The binder covered a patch on a DUF2493 domain-containing protein, centered on an exposed β-strand and bordered by loops and helices. It was a 64-residue minibinder that laid its first strand alongside the target's and its helix over the neighboring side chains. All structures here were computed models, and all binding outcomes were predictions drawn from them, not measurements.

Target sequence: MKVIVAGSRSITSQDMVDRAIEESGFSVSVLVSGGARGVDRMGEKWAESQPIPYLVYPADWGEHGKSAGYIRNAEMAEWADALVAVWDGKSRGTKHMIETAHKSDMPIFVWFSDGRDPKEFTPVN

Starting binder sequence: RRHERVMAKLSFPDGDRLRELVIVQLPNGRYRATSDDGVREVSLSEAKEIFERAVRIREEVLSR

Predicted structure:
């Protein structure tokens, strides 16, 4: 599967990200990253350590301003098969990534950094 | 030393070789793809196609 790894920029634990990916149960053949600091970057490092191919989707902040991150998330959701999100339960960028993946009807695994149990979203169709 | 943002990276063993692809973003908005076959400067869409083809080749090699 091509799997997006995204999450809150406030998260600093590589071990948390590694565990979230592994606990998802997804068979990761390609890691898809939004290129942000934090979880996105740690997902790239996880892919390098396996090794697994990874692709970083750039945001064009110059052309689209504040919407560039949302446009990038939509592009990832069109290409990828699943999402692993590592989320503090608050960050809006991660919320948008989860909502965008949900609209694409893909499997989603959410690991919460605030101690909540992980949440899974299963495709309807 | 230049600080270039890695856009894509792929490696896999193929017999005694290590096959590699690295794509980096350049300041001019284009991309540099470096592989066993050489170095190319490409557009974003070309970079994505190069990466996707490399992924398919890796999958084929690993399925042997």
């Amino acid at each position: 599967m091509k799997v997006i790894v995204a999450g809150s920029r406030s998260i600093t634990s590589q071990d948390m990200v590694d565990r979230a990916i592994e606990e998802s149960g997804f068979s990761v053949s390609v890691l898809v990253s939004g290129g942000a600091r934090g979880v996105d970057r740690m997902g790239e490092k996880w892919a390098e350590s396996q090794p697994i191919p990874y692709l970083v989707y750039p945001a064009d902040w110059g052309e689209h301003g504040k919407s560039a991150g949302y446009i990038r998330n939509a592009e990832m959701a069109e290409w990828a098969d699943a999402l692993v999100a590592v989320w503090d339960g608050k960050s809006r960028g991660t919320k948008h990534m989860i909502e965008t993946a949900h609209k694409s009807d893909m499997p989603i695994f959410v690991w919460f950094s605030d101690g909540r149990d992980p949440k899974e979203f299963t495709p309807v169709n | 030393r230049r600080h270039e943002r890695v856009m894509a990276k792929l490696s896999f063993p193929d017999g005694d070789r290590l096959r590699e692809l690295v794509i980096v973003q350049l300041p001019n908005g284009r991309y540099r793809a470096t592989s066993d076959d050489g170095v190319r400067e490409v557009s974003l869409s070309e970079a994505k196609e190069i990466f996707e083809r490399a992924v398919r080749i890796r999958e084929e090699v690993l399925s042997r």

Initially, binder M7 and K9 made backbone hydrogen bonds with target V56 and Y54. From the binder's helix, F51 lay among target V30, P53, Y54, L55 and W79, while R5, in a binder loop, formed a salt bridge with target E44. Each step altered the best binder so far, called the parent.

## Step 1: positions 10 and 48

With L to I at position 10 and K to H at position 48, the binder was predicted to bind more tightly. In the strand, I10 kept leucine's contact with target P53. In the helix, lysine had only grazed target Y57, whereas the histidine ring rested against both L55 and Y57. Binder M7 also shifted from target L55 to V56 and P58. The ring's fit plausibly helped, although neither substitution was tested alone. This variant became the parent.

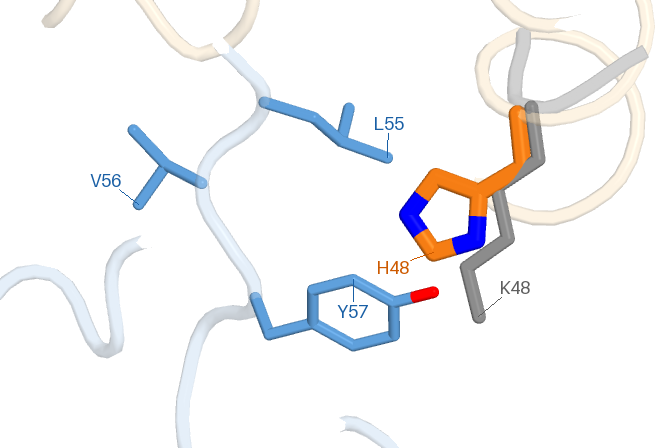
K to H at position 48 near target L55, V56 and Y57, with the old side chain gray, the new one orange and target residues blue. Throughout, dashed lines are the polar contacts of just the one model drawn; some don't hold up in repeat predictions, and the text doesn't count them.

## Step 2: positions 44 and 51

When L to D at position 44 and F to R at position 51 entered the helix, predicted affinity fell sharply. No reliable binding arrangement emerged. Leucine had covered target P58, and phenylalanine had filled the largely nonpolar patch between target V30 and W79. Charged groups probably suited these surfaces poorly, since burying them costs their hydration. The parent was retained.

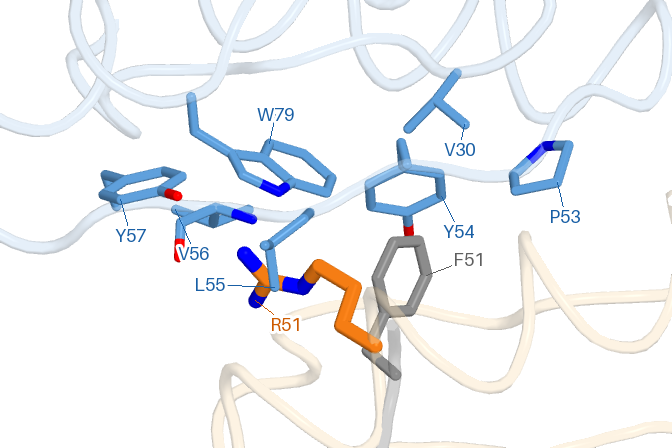
F to R at position 51, laid onto the parent's pose, near target V30, L55 and W79.

## Step 3: positions 2 and 58

The mutations R to M at position 2 and R to E at position 58 compromised predicted affinity. Neither residue at loop position 2 touched the target steadily. In the helix, R58 had leaned on target P53, which the shorter glutamate only brushed. That loss may have contributed, and the pair was dropped.

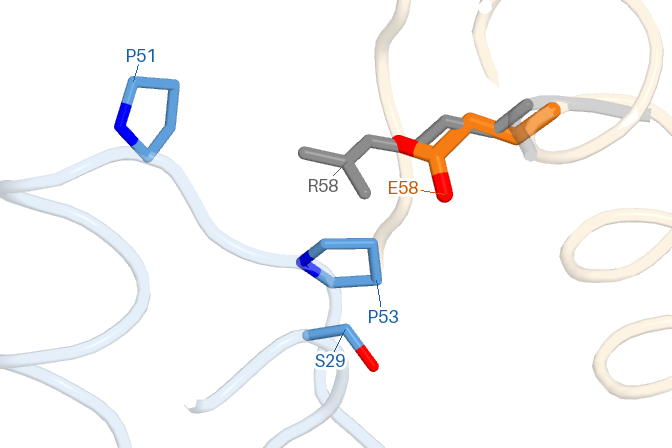
R to E at position 58 near target S29, P51 and P53.

## Step 4: positions 6 and 7

Changing V to A at position 6 and M to I at position 7 was roughly neutral for predicted binding. Alanine gave up most of valine's contact with target Y54. Isoleucine kept the backbone hydrogen bond and side-chain contact with target V56 but no longer reached P58. The preserved strand pairing may explain the tolerance. The parent stayed.

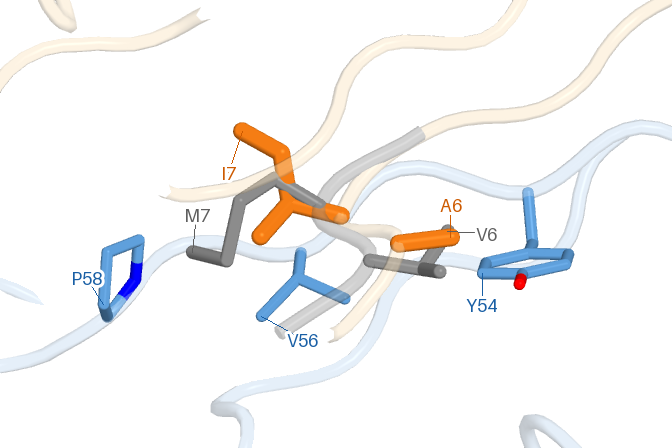
M to I at position 7 and V to A at position 6 near target Y54, V56 and P58.

## Step 5: positions 5 and 8

The substitutions R to W at position 5 and A to Y at position 8 left predicted affinity about the same. Arginine's salt bridge to target E44 and hydrogen bond to the G35 backbone disappeared, and tryptophan lay on P58 instead. Y8 only skimmed target Y54 and L55. The binder shifted, losing K9's backbone bond but gaining contacts from Q25 to target P58 and from L44 to target E75, which perhaps compensated. Neither substitution was kept.

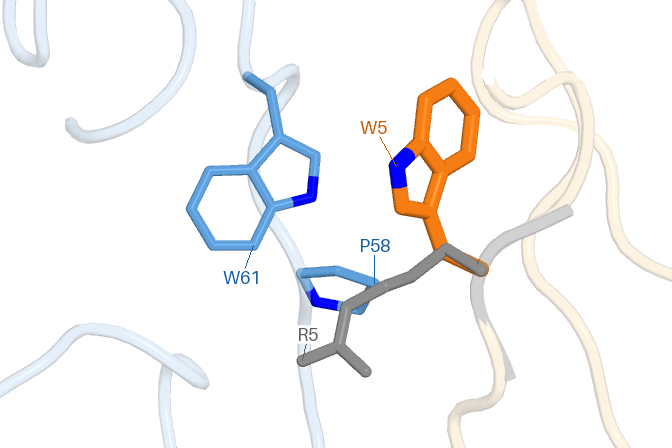
R to W at position 5 near target P58 and W61, with the parent laid onto the new pose.

## Step 6: positions 6 and 51

With V to W at position 6 and F to V at position 51, the modeled binder appeared to bind far less tightly. Its placement became uncertain. Valine was probably too small to span the target patch that F51 had covered, and tryptophan may have crowded target Y54. The variant was discarded.

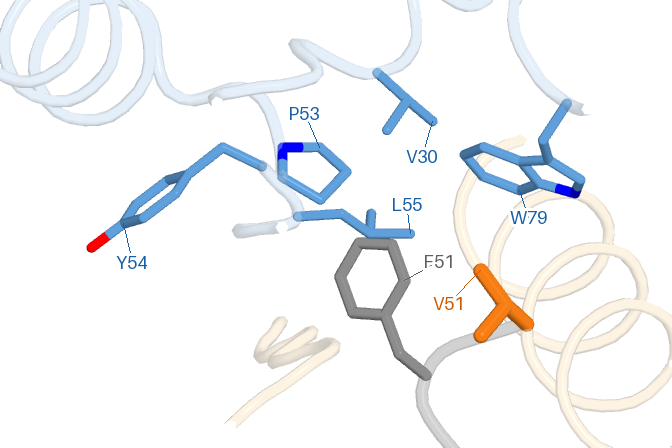
F to V at position 51 near target V30, P53, L55 and W79.

## Step 7: positions 5 and 58

When R to Q at position 5 was combined with R to E at position 58, predicted affinity dropped steeply. Neutral glutamine lost the bonds to target E44 and G35, and binder L44 left target P58. E58 still met target P53. The loss exceeded that of step 3, which shared E58, suggesting a cost from glutamine. The parent stood.

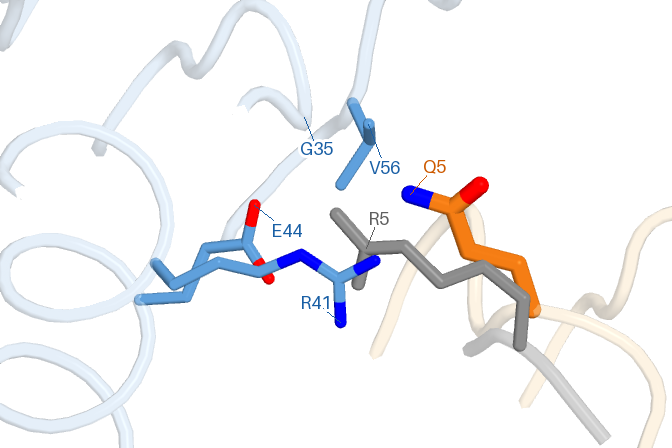
R to Q at position 5 near target G35, R41 and E44.

## Step 8: positions 9 and 51

The mutations K to M at position 9 and F to Y at position 51 severely compromised predicted affinity. The complex could not be modeled with confidence. Tyrosine's hydroxyl may have fitted poorly in the target's nonpolar patch, but methionine also removed a positive charge beside target Y54 and E48, so the cause remained open. Both were dropped.

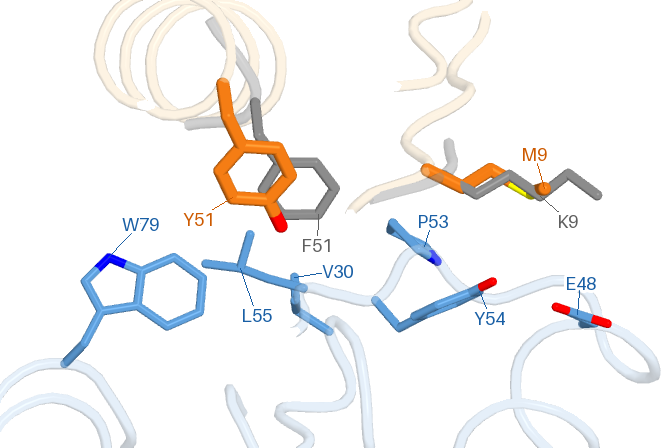
F to Y at position 51 and K to M at position 9 near target V30, E48, Y54 and W79.

## Step 9: positions 1 and 7

Changing R to N at position 1 and M to I at position 7 helped predicted binding. Position 1 had no stable target contact before or after. I7 again held target V56 and released P58, while binder A8 lost target L55. β-branched residues such as isoleucine favor strands, but I7 had brought no gain alongside A6, and the contacts did not explain this one. The variant became the parent.

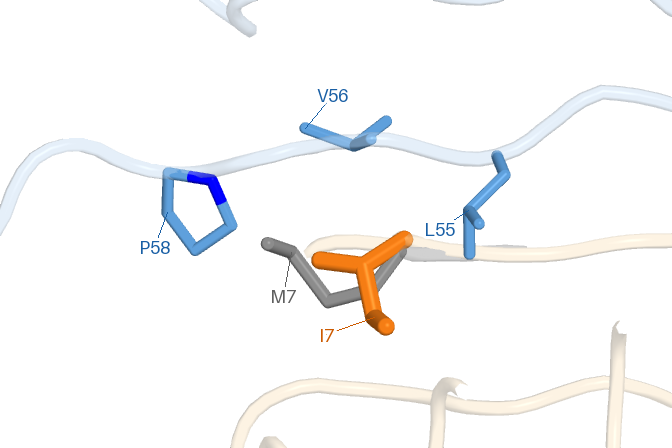
M to I at position 7 near target L55, V56 and P58.

## Step 10: positions 48 and 51

The substitutions H to K at position 48 and F to R at position 51 greatly reduced predicted affinity. The binder shifted. R51 took over histidine's contacts with target L55 and Y57, and the hydrogen bond H48 had by then formed with the V56 backbone. K48 paired with target E75, while binder R5 lost target E44. The new salt bridge apparently could not make up for these losses and the missing phenyl ring. The parent remained.

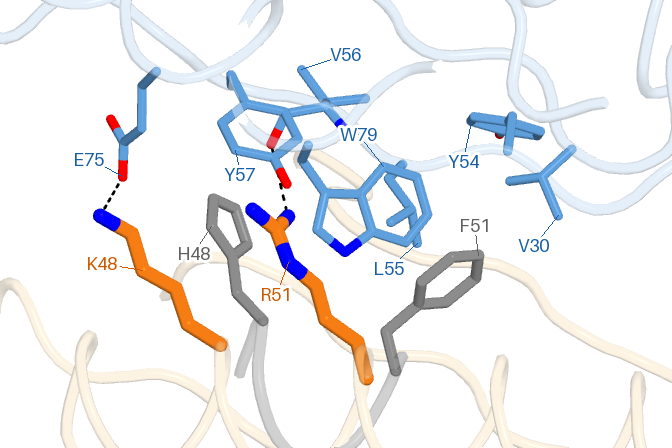
F to R at position 51 and H to K at position 48 near target L55, Y57, E75 and W79.

## Step 11: positions 44 and 58

With L to A at position 44 and R to F at position 58, the binder was expected to bind much less tightly. It docked differently, with A44 on target W61 instead of P58, and F58 against target V30, P53 and W79. The new ring thus occupied part of F51's former patch, suggesting a rearranged interface rather than a reinforced one. Neither substitution went forward.

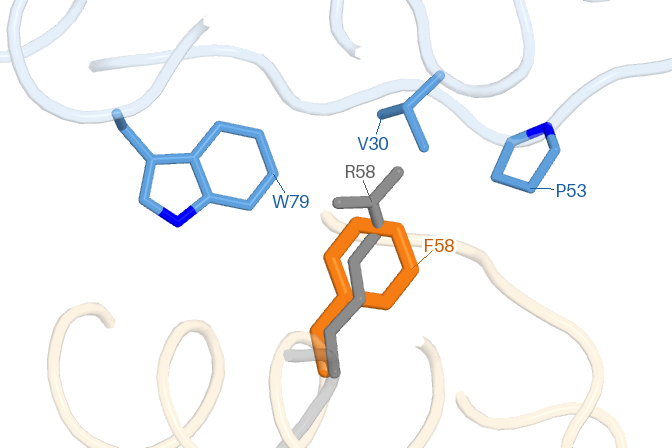
R to F at position 58 near target V30, P53 and W79, with the parent laid onto the new pose.

## Step 12: positions 5 and 7

When R to T at position 5 and I to L at position 7 were introduced, predicted affinity fell. The short threonine made no lasting contact in place of arginine's. L7 kept target V56 and reached P58, but binder L44 lost P58, F51 lost target W79, and H48 lost its hydrogen bond. The helix seemed less well seated, and the parent was kept.

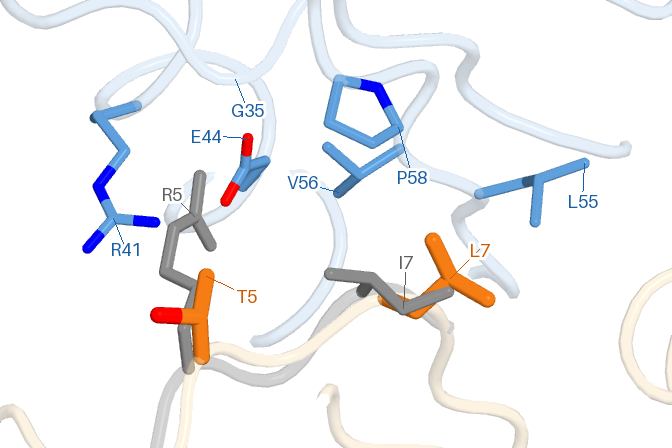
I to L at position 7 and R to T at position 5 near target E44, V56 and P58.

## Step 13: position 44

The L to G mutation at position 44 badly compromised predicted affinity. Without a side chain, this position no longer covered target P58, and binder H48 lost its hydrogen bond to target V56. Glycine also tends to destabilize helices. Made alone, the substitution showed that L44 mattered, probably by seating this end of the helix. Leucine stayed.

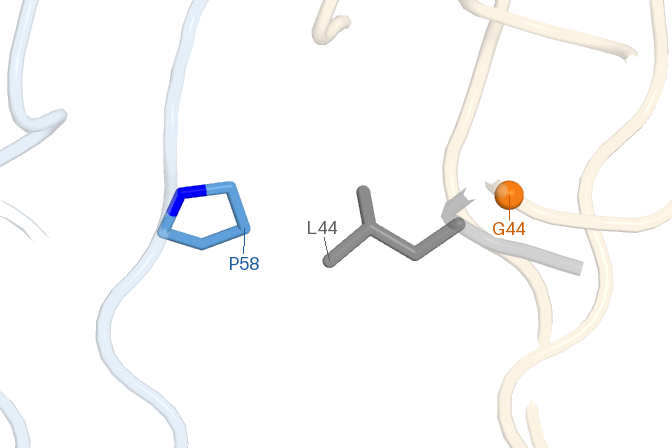
L to G at position 44 near target P58.

## Step 14: positions 9 and 52

Changing K to D at position 9 and E to N at position 52 hurt predicted binding. D9 kept the backbone bond and contact with target Y54, and N52, in the helix, still touched target W79. The unchanged contacts offered no explanation, though aspartate may have been repelled by nearby target E48. The pair was set aside.

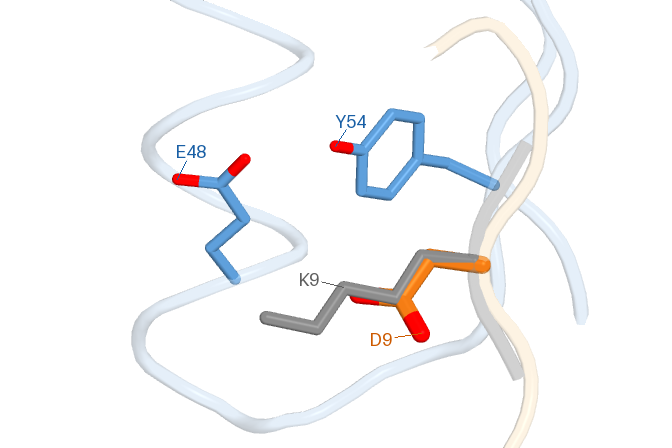
K to D at position 9 near target E48 and Y54.

## Step 15: positions 7 and 9

The substitutions I to K at position 7 and K to A at position 9 strongly reduced predicted affinity. Both backbone pairings survived, but K7 lay against target L55 rather than V56, though it hydrogen-bonded to the V56 backbone. Binder R5 lost target G35 and R41. A charge on this nonpolar stretch, or its removal near target E48, may have been responsible. The parent was unchanged.

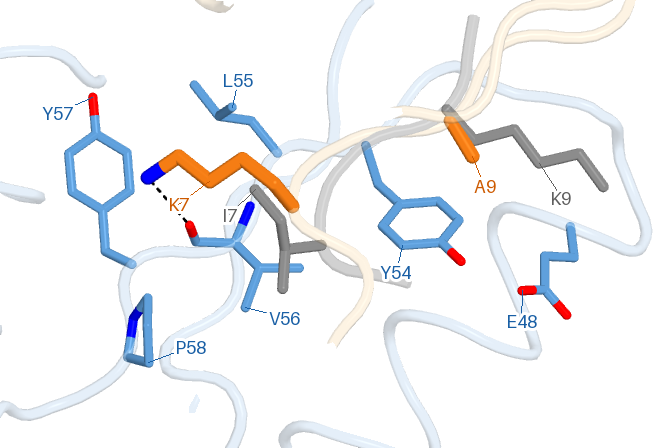
I to K at position 7 and K to A at position 9 near target E48, Y54, L55 and V56.

## Step 16: position 5

With R to L at position 5, the binder was predicted to bind far less tightly. Leucine gave up target G35, R41 and E44 for P58, while binder L44 lost P58 and H48 lost its hydrogen bond. New hydrogen bonds from binder E52 to target W79 and from binder R58 to target P51 did not compensate. Arginine's polar bonds evidently outweighed any repulsion from target R41, and it was retained.

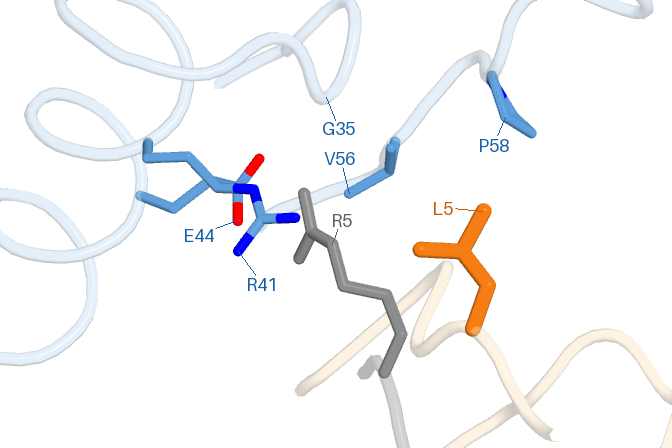
R to L at position 5 near target G35, R41, E44 and P58.

## Step 17: position 52

When E to K at position 52 was put into the helix, predicted affinity rose. Lysine kept the contact with target W79 and added a hydrogen bond to target Y57. Its longer chain probably let it lie along one ring while its amino group reached the other's hydroxyl. This substitution was kept.

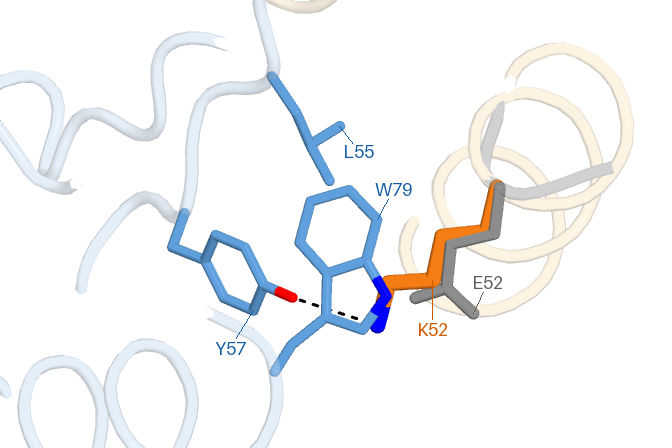
E to K at position 52 near target L55, Y57 and W79.

## What the predictions favored

The step 17 variant was the best overall, carrying N1, I7, I10, H48 and K52. Its interface was modeled with confidence, and its predicted binding far exceeded that of the starting binder.

Final binder sequence: NRHERVIAKISFPDGDRLRELVIVQLPNGRYRATSDDGVREVSLSEAHEIFKRAVRIREEVLSR

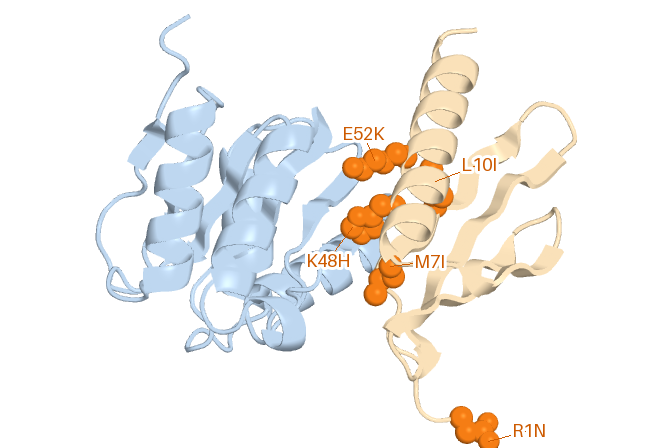
The final complex, with the target pale blue, the binder pale orange and side chains that differ from the start as orange spheres.

The predictions favored a binder strand paired with target Y54 and V56, with nonpolar residues at positions 6, 7 and 10 and lysine at 9, which ended in a salt bridge with target E48. In the preceding loop, arginine at 5 served target E44 and G35. Only tryptophan, accompanied by Y8 and a shifted pose, replaced it without predicted loss.

On the binder's helix, they favored leucine at 44 over target P58, histidine at 48 against target L55 and Y57, and lysine at 52 between target Y57 and W79. Phenylalanine at 51 filled the central nonpolar patch, supported by V55 on target V30 and R58 on target P53. Every variant lacking F51 fared far worse, although each carried a second substitution. The models argued against shrinking or charging positions 44 and 51, placing a charge at 7, or making 9 or 58 acidic.